A tyrosine on an exposed strand marked the binding site on the S4 RNA-binding domain of Levilactobacillus brevis tyrosine--tRNA ligase, the target of a 125-residue nanobody. The structures were computed, and so was every effect on binding described here; nothing was measured.

Target sequence: TNIVELLTETAIEPSRRQAREDITNGAITINGERCTDTDAQLNPKTNFSGKFMVIRRGKKNYFLAKVK

Starting nanobody: QVQLVESGGGLVQAGGSLRLACIASGRTFSNYIMAWFRQAPGKEREFVAAIDWSDGDTYYGESVKGRFTISRDNAKNTVYLQMNRLKPEDTAVYFCAANRRSSSDVKVGVTLAFWGQGTQVTVSS

Here is the predicted structure of the unmutated complex.
């Protein structure tokens, strides 16, 4: 799953435009690792347990995402 | 709306165990996602564990996998974190966090809007 699609489909970001901006600015971490590549593909095997991702947007906005 | 209160923290020797509790008031947990985070002084807040109350799915941070267990007790409206084989590196303030999920979502991003005050866990060497 593409990172921009994940963030918009889960409503963590309000739009694709905002998602790309936040990723490029380094405001997004996935499972504790900063992601700055708007073309990143999220690999289920890199998720702990394969059921949840922990997403931080900015300094203190935390989200849990379930992805199959 | 929802108030979260952590308890069970304390001082324990390395190799020991503690059981943290997070008691929710104001609402039942039936449609909540609950998580534990921890923060050591001078460090960023780190994810520890989560449970989806609706289906029982759990997720653990890599540093605690196999040592910590998250569980729930519907009758007590409480989520637990059983911490075994504790290490000095586990020393931190532990926070529980939560929010309600939409019951219809297959893919769900849940904002963790409610946070407890935290409970201190100190693991001595």
């Amino acid at each position: 799953t593409n990172i921009v699609e994940l963030l918009t489909e889960t409503a963590i970001e309000p739009s694709r435009r905002q998602a790309r901006e936040d990723i490029t600015n380094g405001a997004i971490t996935i499972n504790g690792e900063r992601c700055t590549d708007t073309d990143a593909q999220l690999n289920p095997k890199t998720n702990f347990s394969g059921k949840f991702m922990v997403i931080r947007r900015g300094k203190k906005n935390y989200f849990l995402a379930k992805v199959k | 709306q929802v108030q979260l209160v952590e308890s069970g923290g304390g001082l324990v020797q390395a190799g020991g165990s503690l059981r943290l509790a997070c008691i929710a008031s104001g609402r039942t947990f039936s449609n909540y996602i609950m998580a534990w985070f921890r923060q050591a002084p001078g460090k960023e807040r780190e994810f520890v564990a989560a449970i989806d109350w609706s289906d029982g799915d759990t997720y653990y941070g890599e540093s605690v996998k196999g040592r910590f267990t998250i569980s729930r007790d519907n009758a007590k409206n409480t989520v637990y974190l059983q911490m075994n084989r504790l290490k000095p590196e586990d020393t931190a303030v532990y926070f529980c966090a939560a929010n309600r999920r939409s019951s219809s979502d297959v893919k769900v991003g849940v904002t963790l809007a409610f946070w407890g005050q935290g409970t201190q866990v100190t693991v001595s060497s």

Numbering runs sequentially along each chain, without an antibody scheme, and all edits were in the nanobody. Initially, its CDR3 residues Val108, Val110 and Leu112 formed backbone hydrogen bonds with target Lys66, Leu64 and Tyr62, respectively. Framework side chains covered target Val54 and Tyr62, and CDR2 aspartates formed salt bridges with target Lys66.

## Design 1

Alanine 35 to lysine in CDR1, with valine 106 to tyrosine in CDR3, was predicted to weaken binding. The original residues had only grazed target Leu64 and Lys66, respectively. The variant could not be placed reliably, so neither larger side chain could be singled out.

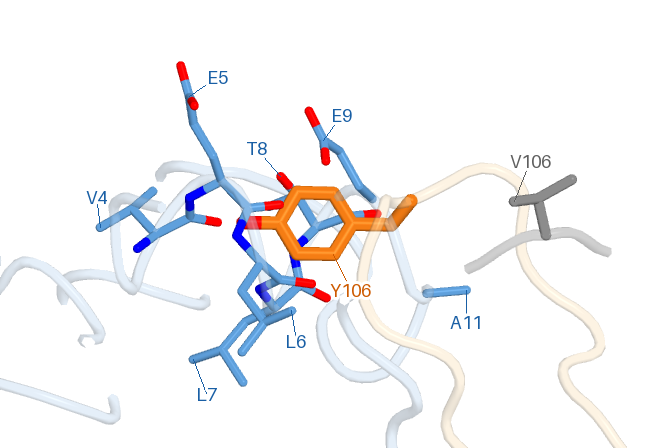
Valine 106 to tyrosine, overlaid on the earlier pose near target Glu5, Leu6 and Glu9, with the old side chain gray, the new orange and the target blue. Only one of the repeated predictions is pictured each time, with dashes for its possible hydrogen bonds; the text counts only contacts that most of the models share.

## Design 2

Threonine 58 to lysine in CDR2 and valine 110 to leucine left predicted affinity about the same. Neither residue at 58 made lasting target contact. Leu110 kept the backbone bond to target Leu64 and added packing there, while nanobody Lys107 lost its salt bridge to target Glu9. The starting design remained the running best.

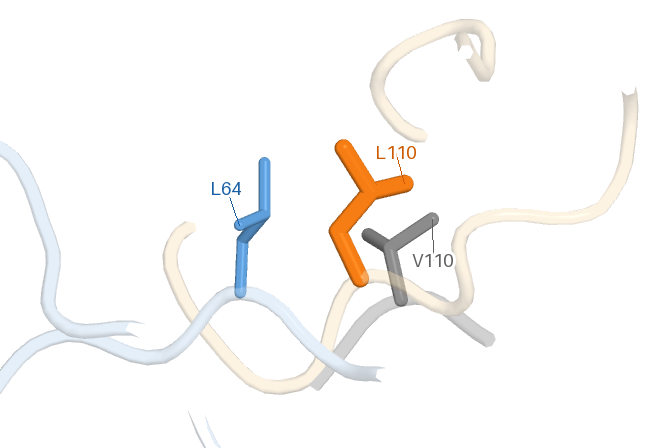
Valine 110 to leucine, with target Leu64.

## Design 3

With lysine 107 to alanine and glycine 109 to leucine, both in CDR3, predicted affinity rose. Ala107 gave up the salt bridge to target Glu9 and made only light contacts. Where glycine had skimmed the surface, Leu109 nestled against target Thr10, Ile12, Phe63 and Ala65. Nanobody Ser103 and Ser104 gained hydrogen bonds to target Lys68, although the CDR2 salt bridges to target Lys66 disappeared. Covering a hydrophobic patch plausibly helped, but the edits were not tested separately. Both entered the running best.

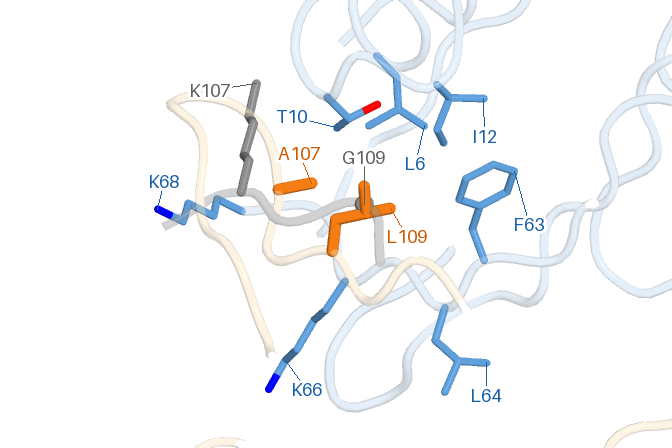
Glycine 109 to leucine and lysine 107 to alanine, with target Leu6, Thr10, Ile12, Phe63 and Lys68.

## Design 4

Valine 108 to asparagine made little difference to predicted binding and was not kept. The bond to target Lys66 persisted, as expected for a contact made through the backbone.

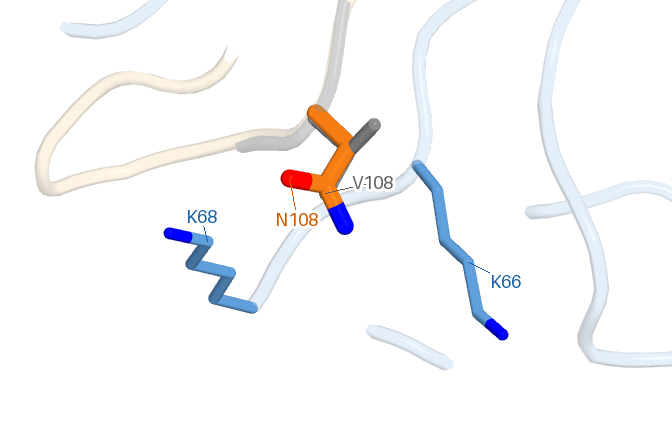
Valine 108 to asparagine, with target Lys66 and Lys68.

## Design 5

Predicted affinity held steady with alanine 107 to valine and valine 108 to isoleucine. Val107 rested against target Leu6, and Ile108 added packing on target Lys66 and Lys68. The CDR2 salt bridges returned, but nanobody Ser103 and Val106 lost hydrogen bonds to target Lys68, possibly offsetting the gains. Neither edit was retained.

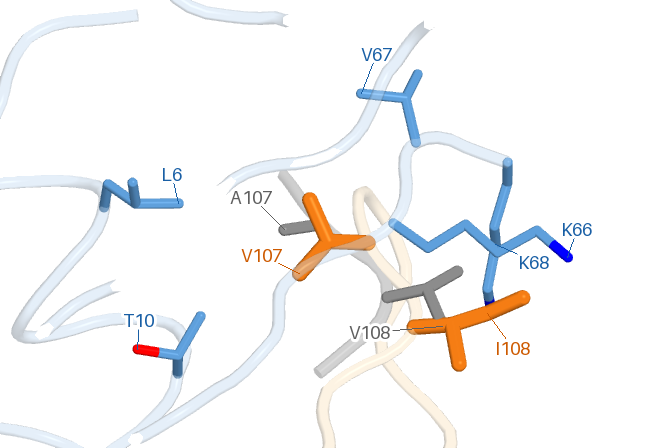
Valine 108 to isoleucine and alanine 107 to valine, with target Leu6, Lys66 and Lys68.

## Design 6

Isoleucine 33 to leucine, in CDR1, was predicted to weaken binding and was dropped. Leucine lay more fully against target Leu64 than isoleucine had, so the contacts did not explain the decline.

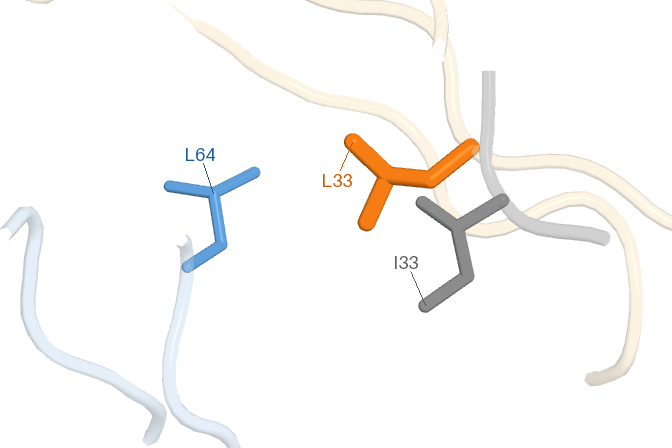
Isoleucine 33 to leucine, with target Leu64.

## Design 7

Changing aspartate 105 to isoleucine in CDR3 left predicted affinity essentially unchanged. The edit removed a negative charge near target Glu9, and isoleucine merely brushed target Lys68. Any repulsion had apparently cost little, and aspartate stayed.

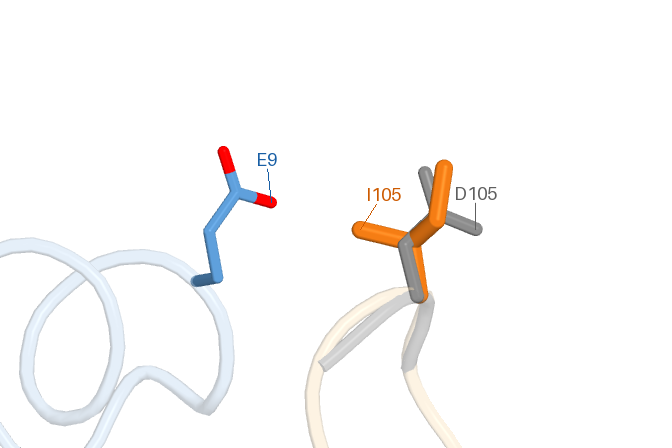
Aspartate 105 to isoleucine, with target Glu9.

## Design 8

Predicted affinity fell with valine 108 to threonine and leucine 109 to proline. Position 108 lost its backbone bond to target Lys66, and Pro109 no longer reached target Phe63 as leucine had. The serine hydrogen bonds to target Lys68 also went. Proline's rigid ring may have distorted the loop, though its effect was not isolated. Both edits were discarded.

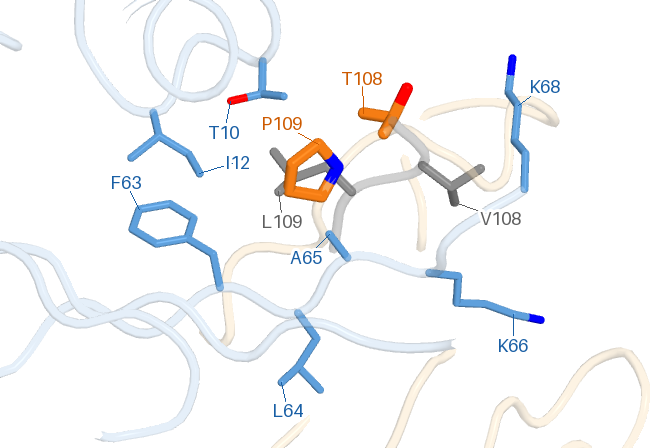
Leucine 109 to proline and valine 108 to threonine, with target Thr10, Ile12, Phe63 and Lys66.

## Design 9

Serine 104 to asparagine and valine 108 to methionine had no clear effect on predicted binding. Asn104 added a hydrogen bond to the backbone of target Glu9, and Met108 spread over target Phe52 and Lys66. Both preserved their earlier backbone contacts, but the additions brought no evident benefit and were not adopted.

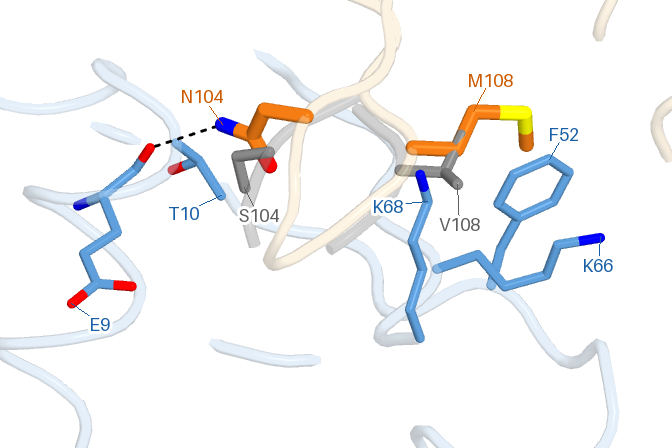
Valine 108 to methionine and serine 104 to asparagine, with target Glu9, Phe52, Lys66 and Lys68.

## Design 10

Valine 110 to methionine, combined with leucine 112 to valine, lowered predicted affinity. The backbone bonds survived, and Met110 gained packing on target Phe52 and Leu64. The shorter Val112 still met target Tyr62 but lost Leu64, and framework Phe37 came away from target Val54. These losses may have outweighed the gain, and the running best stood.

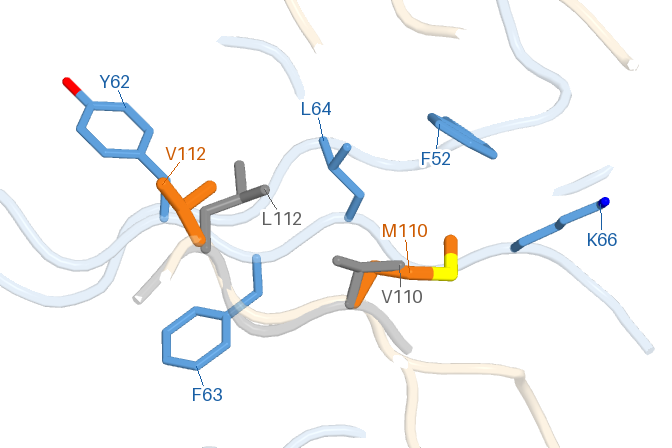
Valine 110 to methionine and leucine 112 to valine, with target Phe52, Tyr62 and Leu64.

## Design 11

Serine 102 to arginine, in CDR3, was predicted to strengthen binding. Serine had made no consistent target contact, whereas arginine hydrogen-bonded to the backbone of target Thr10, and nanobody Val110 gained packing on target Leu64. A long hydrogen-bond donor probably suited this spot because it could reach a backbone carbonyl. Arg102 joined the running best.

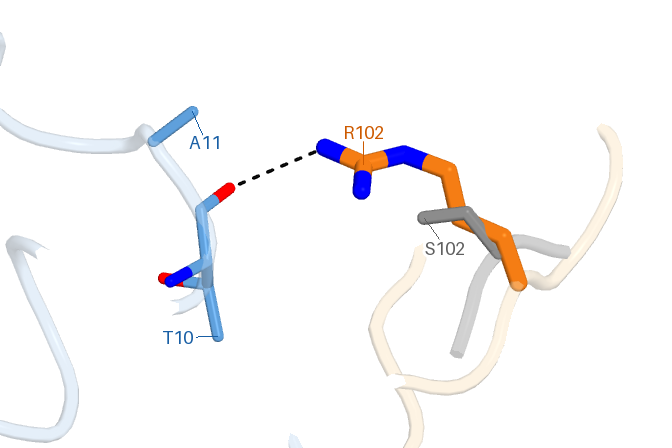
Serine 102 to arginine, with target Thr10 and Ala11.

## Design 12

Tyrosine 59 to phenylalanine in CDR2, together with alanine 107 to isoleucine, was predicted to weaken binding. The ring at 59 stayed on target Phe52 but traded Lys51 for Lys66. Ile107 pressed against target Val67, which alanine had only grazed, and nanobody Ser103 lost its bond to target Lys68. Either the missing hydroxyl or the added bulk could have mattered; neither edit was kept.

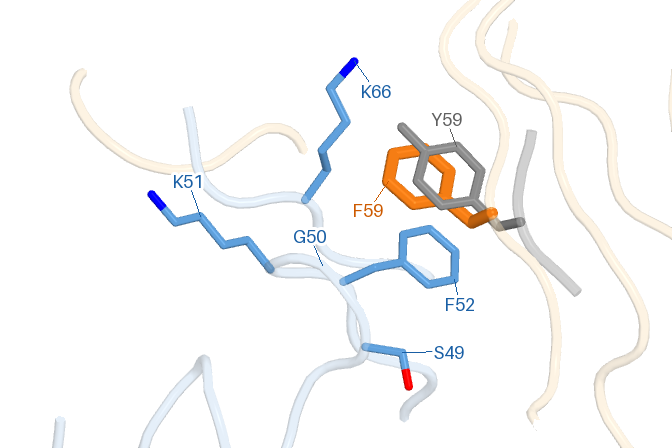
Tyrosine 59 to phenylalanine, with target Lys51, Phe52 and Lys66.

## Design 13

Isoleucine 33 to tyrosine and valine 110 to isoleucine reduced predicted affinity and were set aside. Like their predecessors, both touched target Phe52, and Ile110 retained the packing and backbone bond at target Leu64. The contacts offered no explanation.

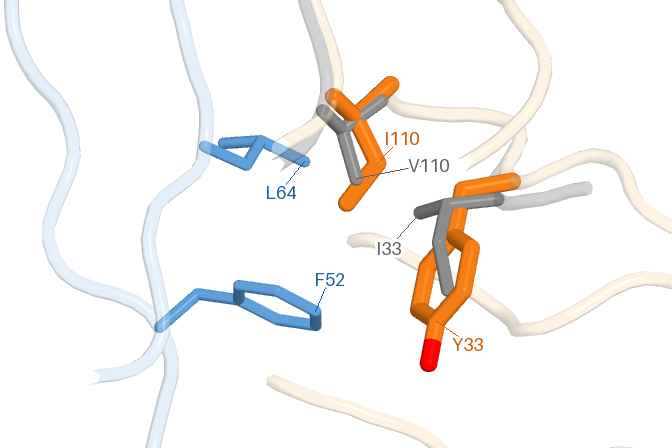
Valine 110 to isoleucine and isoleucine 33 to tyrosine, with target Phe52 and Leu64.

## Design 14

With alanine 35 to isoleucine and valine 110 to asparagine, predicted affinity fell sharply. Ala35 had made no stable target contact, while Val110 had lain against target Phe52 and Leu64. No dependable binding arrangement emerged for the variant. A polar amide on that hydrophobic surface, or crowding at 35, might have been responsible. Neither edit was carried forward.

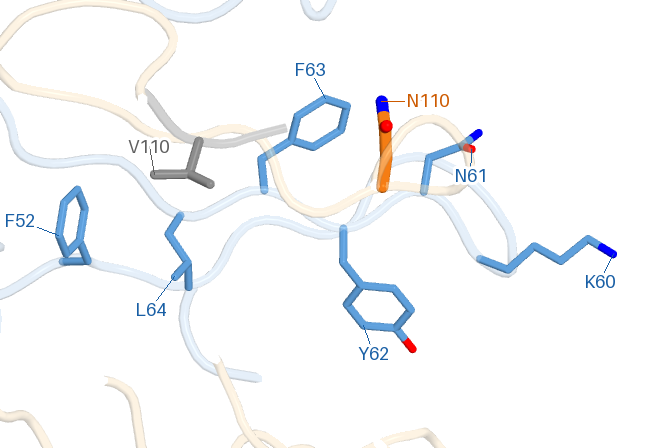
Valine 110 to asparagine, overlaid on the earlier pose near target Phe52 and Leu64.

## Design 15

Leucine 112 to arginine was predicted to weaken binding greatly and was rejected. Leucine had hydrogen-bonded to the backbone of target Tyr62 and packed against Tyr62 and Leu64. Arginine lost all of this, bonding instead to target Asn61 and bringing its positive charge near target Arg57. Lost hydrophobic anchoring and charge repulsion probably both contributed.

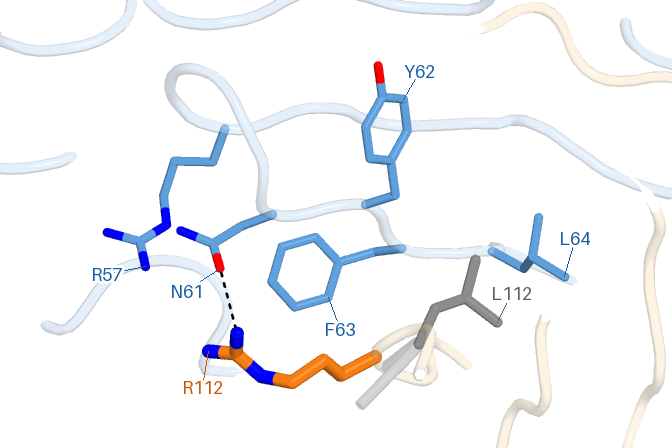
Leucine 112 to arginine, with target Arg57, Asn61, Tyr62 and Leu64.

## Design 16

Isoleucine 33 to methionine and valine 106 to leucine raised predicted affinity. Position 33 shifted from target Phe52 to Leu64 and Lys66. Leu106 lost valine's contact with target Thr1, but kept those with Glu5, Leu6, Glu9 and Lys68 and added a backbone hydrogen bond to Glu9. Nanobody Asp52 and Asp55 regained salt bridges to target Lys66. Flexible methionine and longer leucine may have fitted these surfaces better, though their contributions were not separated. This became the running best.

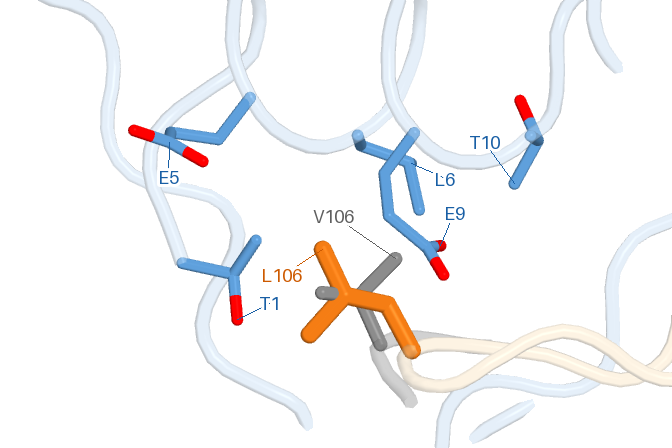
Valine 106 to leucine, with target Glu5, Leu6 and Glu9.

## Design 17

Valine 108 to asparagine, paired with threonine 111 to proline in CDR3, was predicted to weaken binding. Position 108 kept its backbone bond to target Lys66 and position 111 stayed against target Phe63, but nanobody Arg102 lost its bond to target Thr10. Since Asn108 alone had been neutral in an earlier background, proline was the likelier cause. Neither edit was retained.

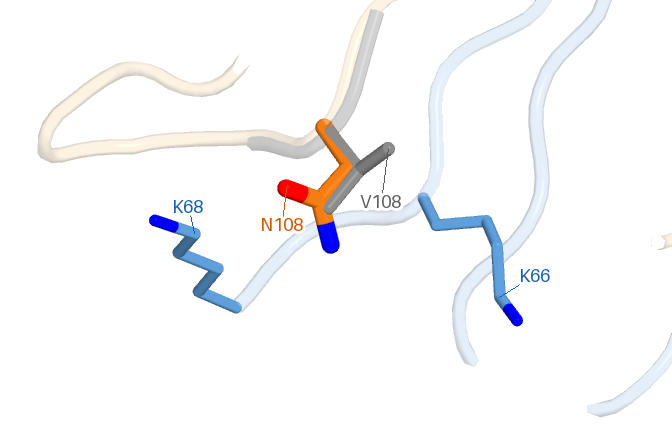
Valine 108 to asparagine, with target Lys66 and Lys68.

## The overall best

Design 16 was the overall best, with a confidently modelled interface and much stronger predicted binding than the start. It carried Met33, Arg102, Leu106, Ala107 and Leu109.

Final nanobody: QVQLVESGGGLVQAGGSLRLACIASGRTFSNYMMAWFRQAPGKEREFVAAIDWSDGDTYYGESVKGRFTISRDNAKNTVYLQMNRLKPEDTAVYFCAANRRRSSDLAVLVTLAFWGQGTQVTVSS

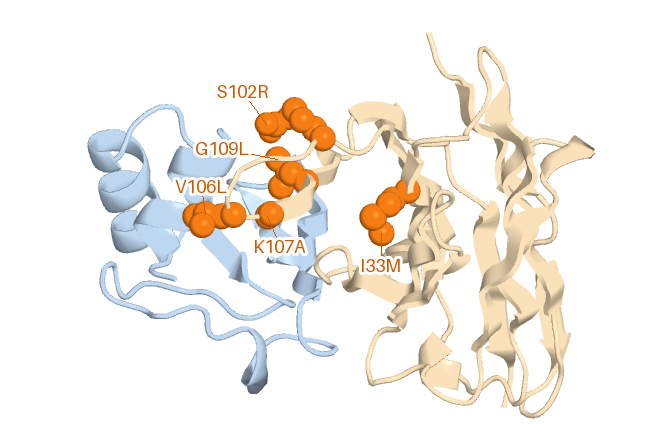
The final complex, with the target pale blue, the nanobody pale orange and side chains differing from the start as orange spheres.

The predictions favored a binder that paired its backbone with target Tyr62, Leu64, Lys66 and Lys68 through positions 112, 110, 108 and 106, while framework aromatics covered target Phe52, Val54 and Tyr62. Side-chain preferences were clearest for leucine at 112 and arginine at 102, within reach of the target Thr10 backbone. Leucine at 109, against target Thr10, Ile12 and Phe63, was favored together with alanine at 107. Leucine at 106, against the target helix, was favored together with methionine at 33. Valine sufficed at 110, positions 105 and 108 were tolerant, and salt bridges to target Lys66 did not track predicted affinity.

The predictions disfavored arginine at 112 and leucine at 33. Less certainly, because these came in paired edits, they argued against larger residues at 35, a polar residue at 110, a shorter one at 112, and proline at 109 or 111.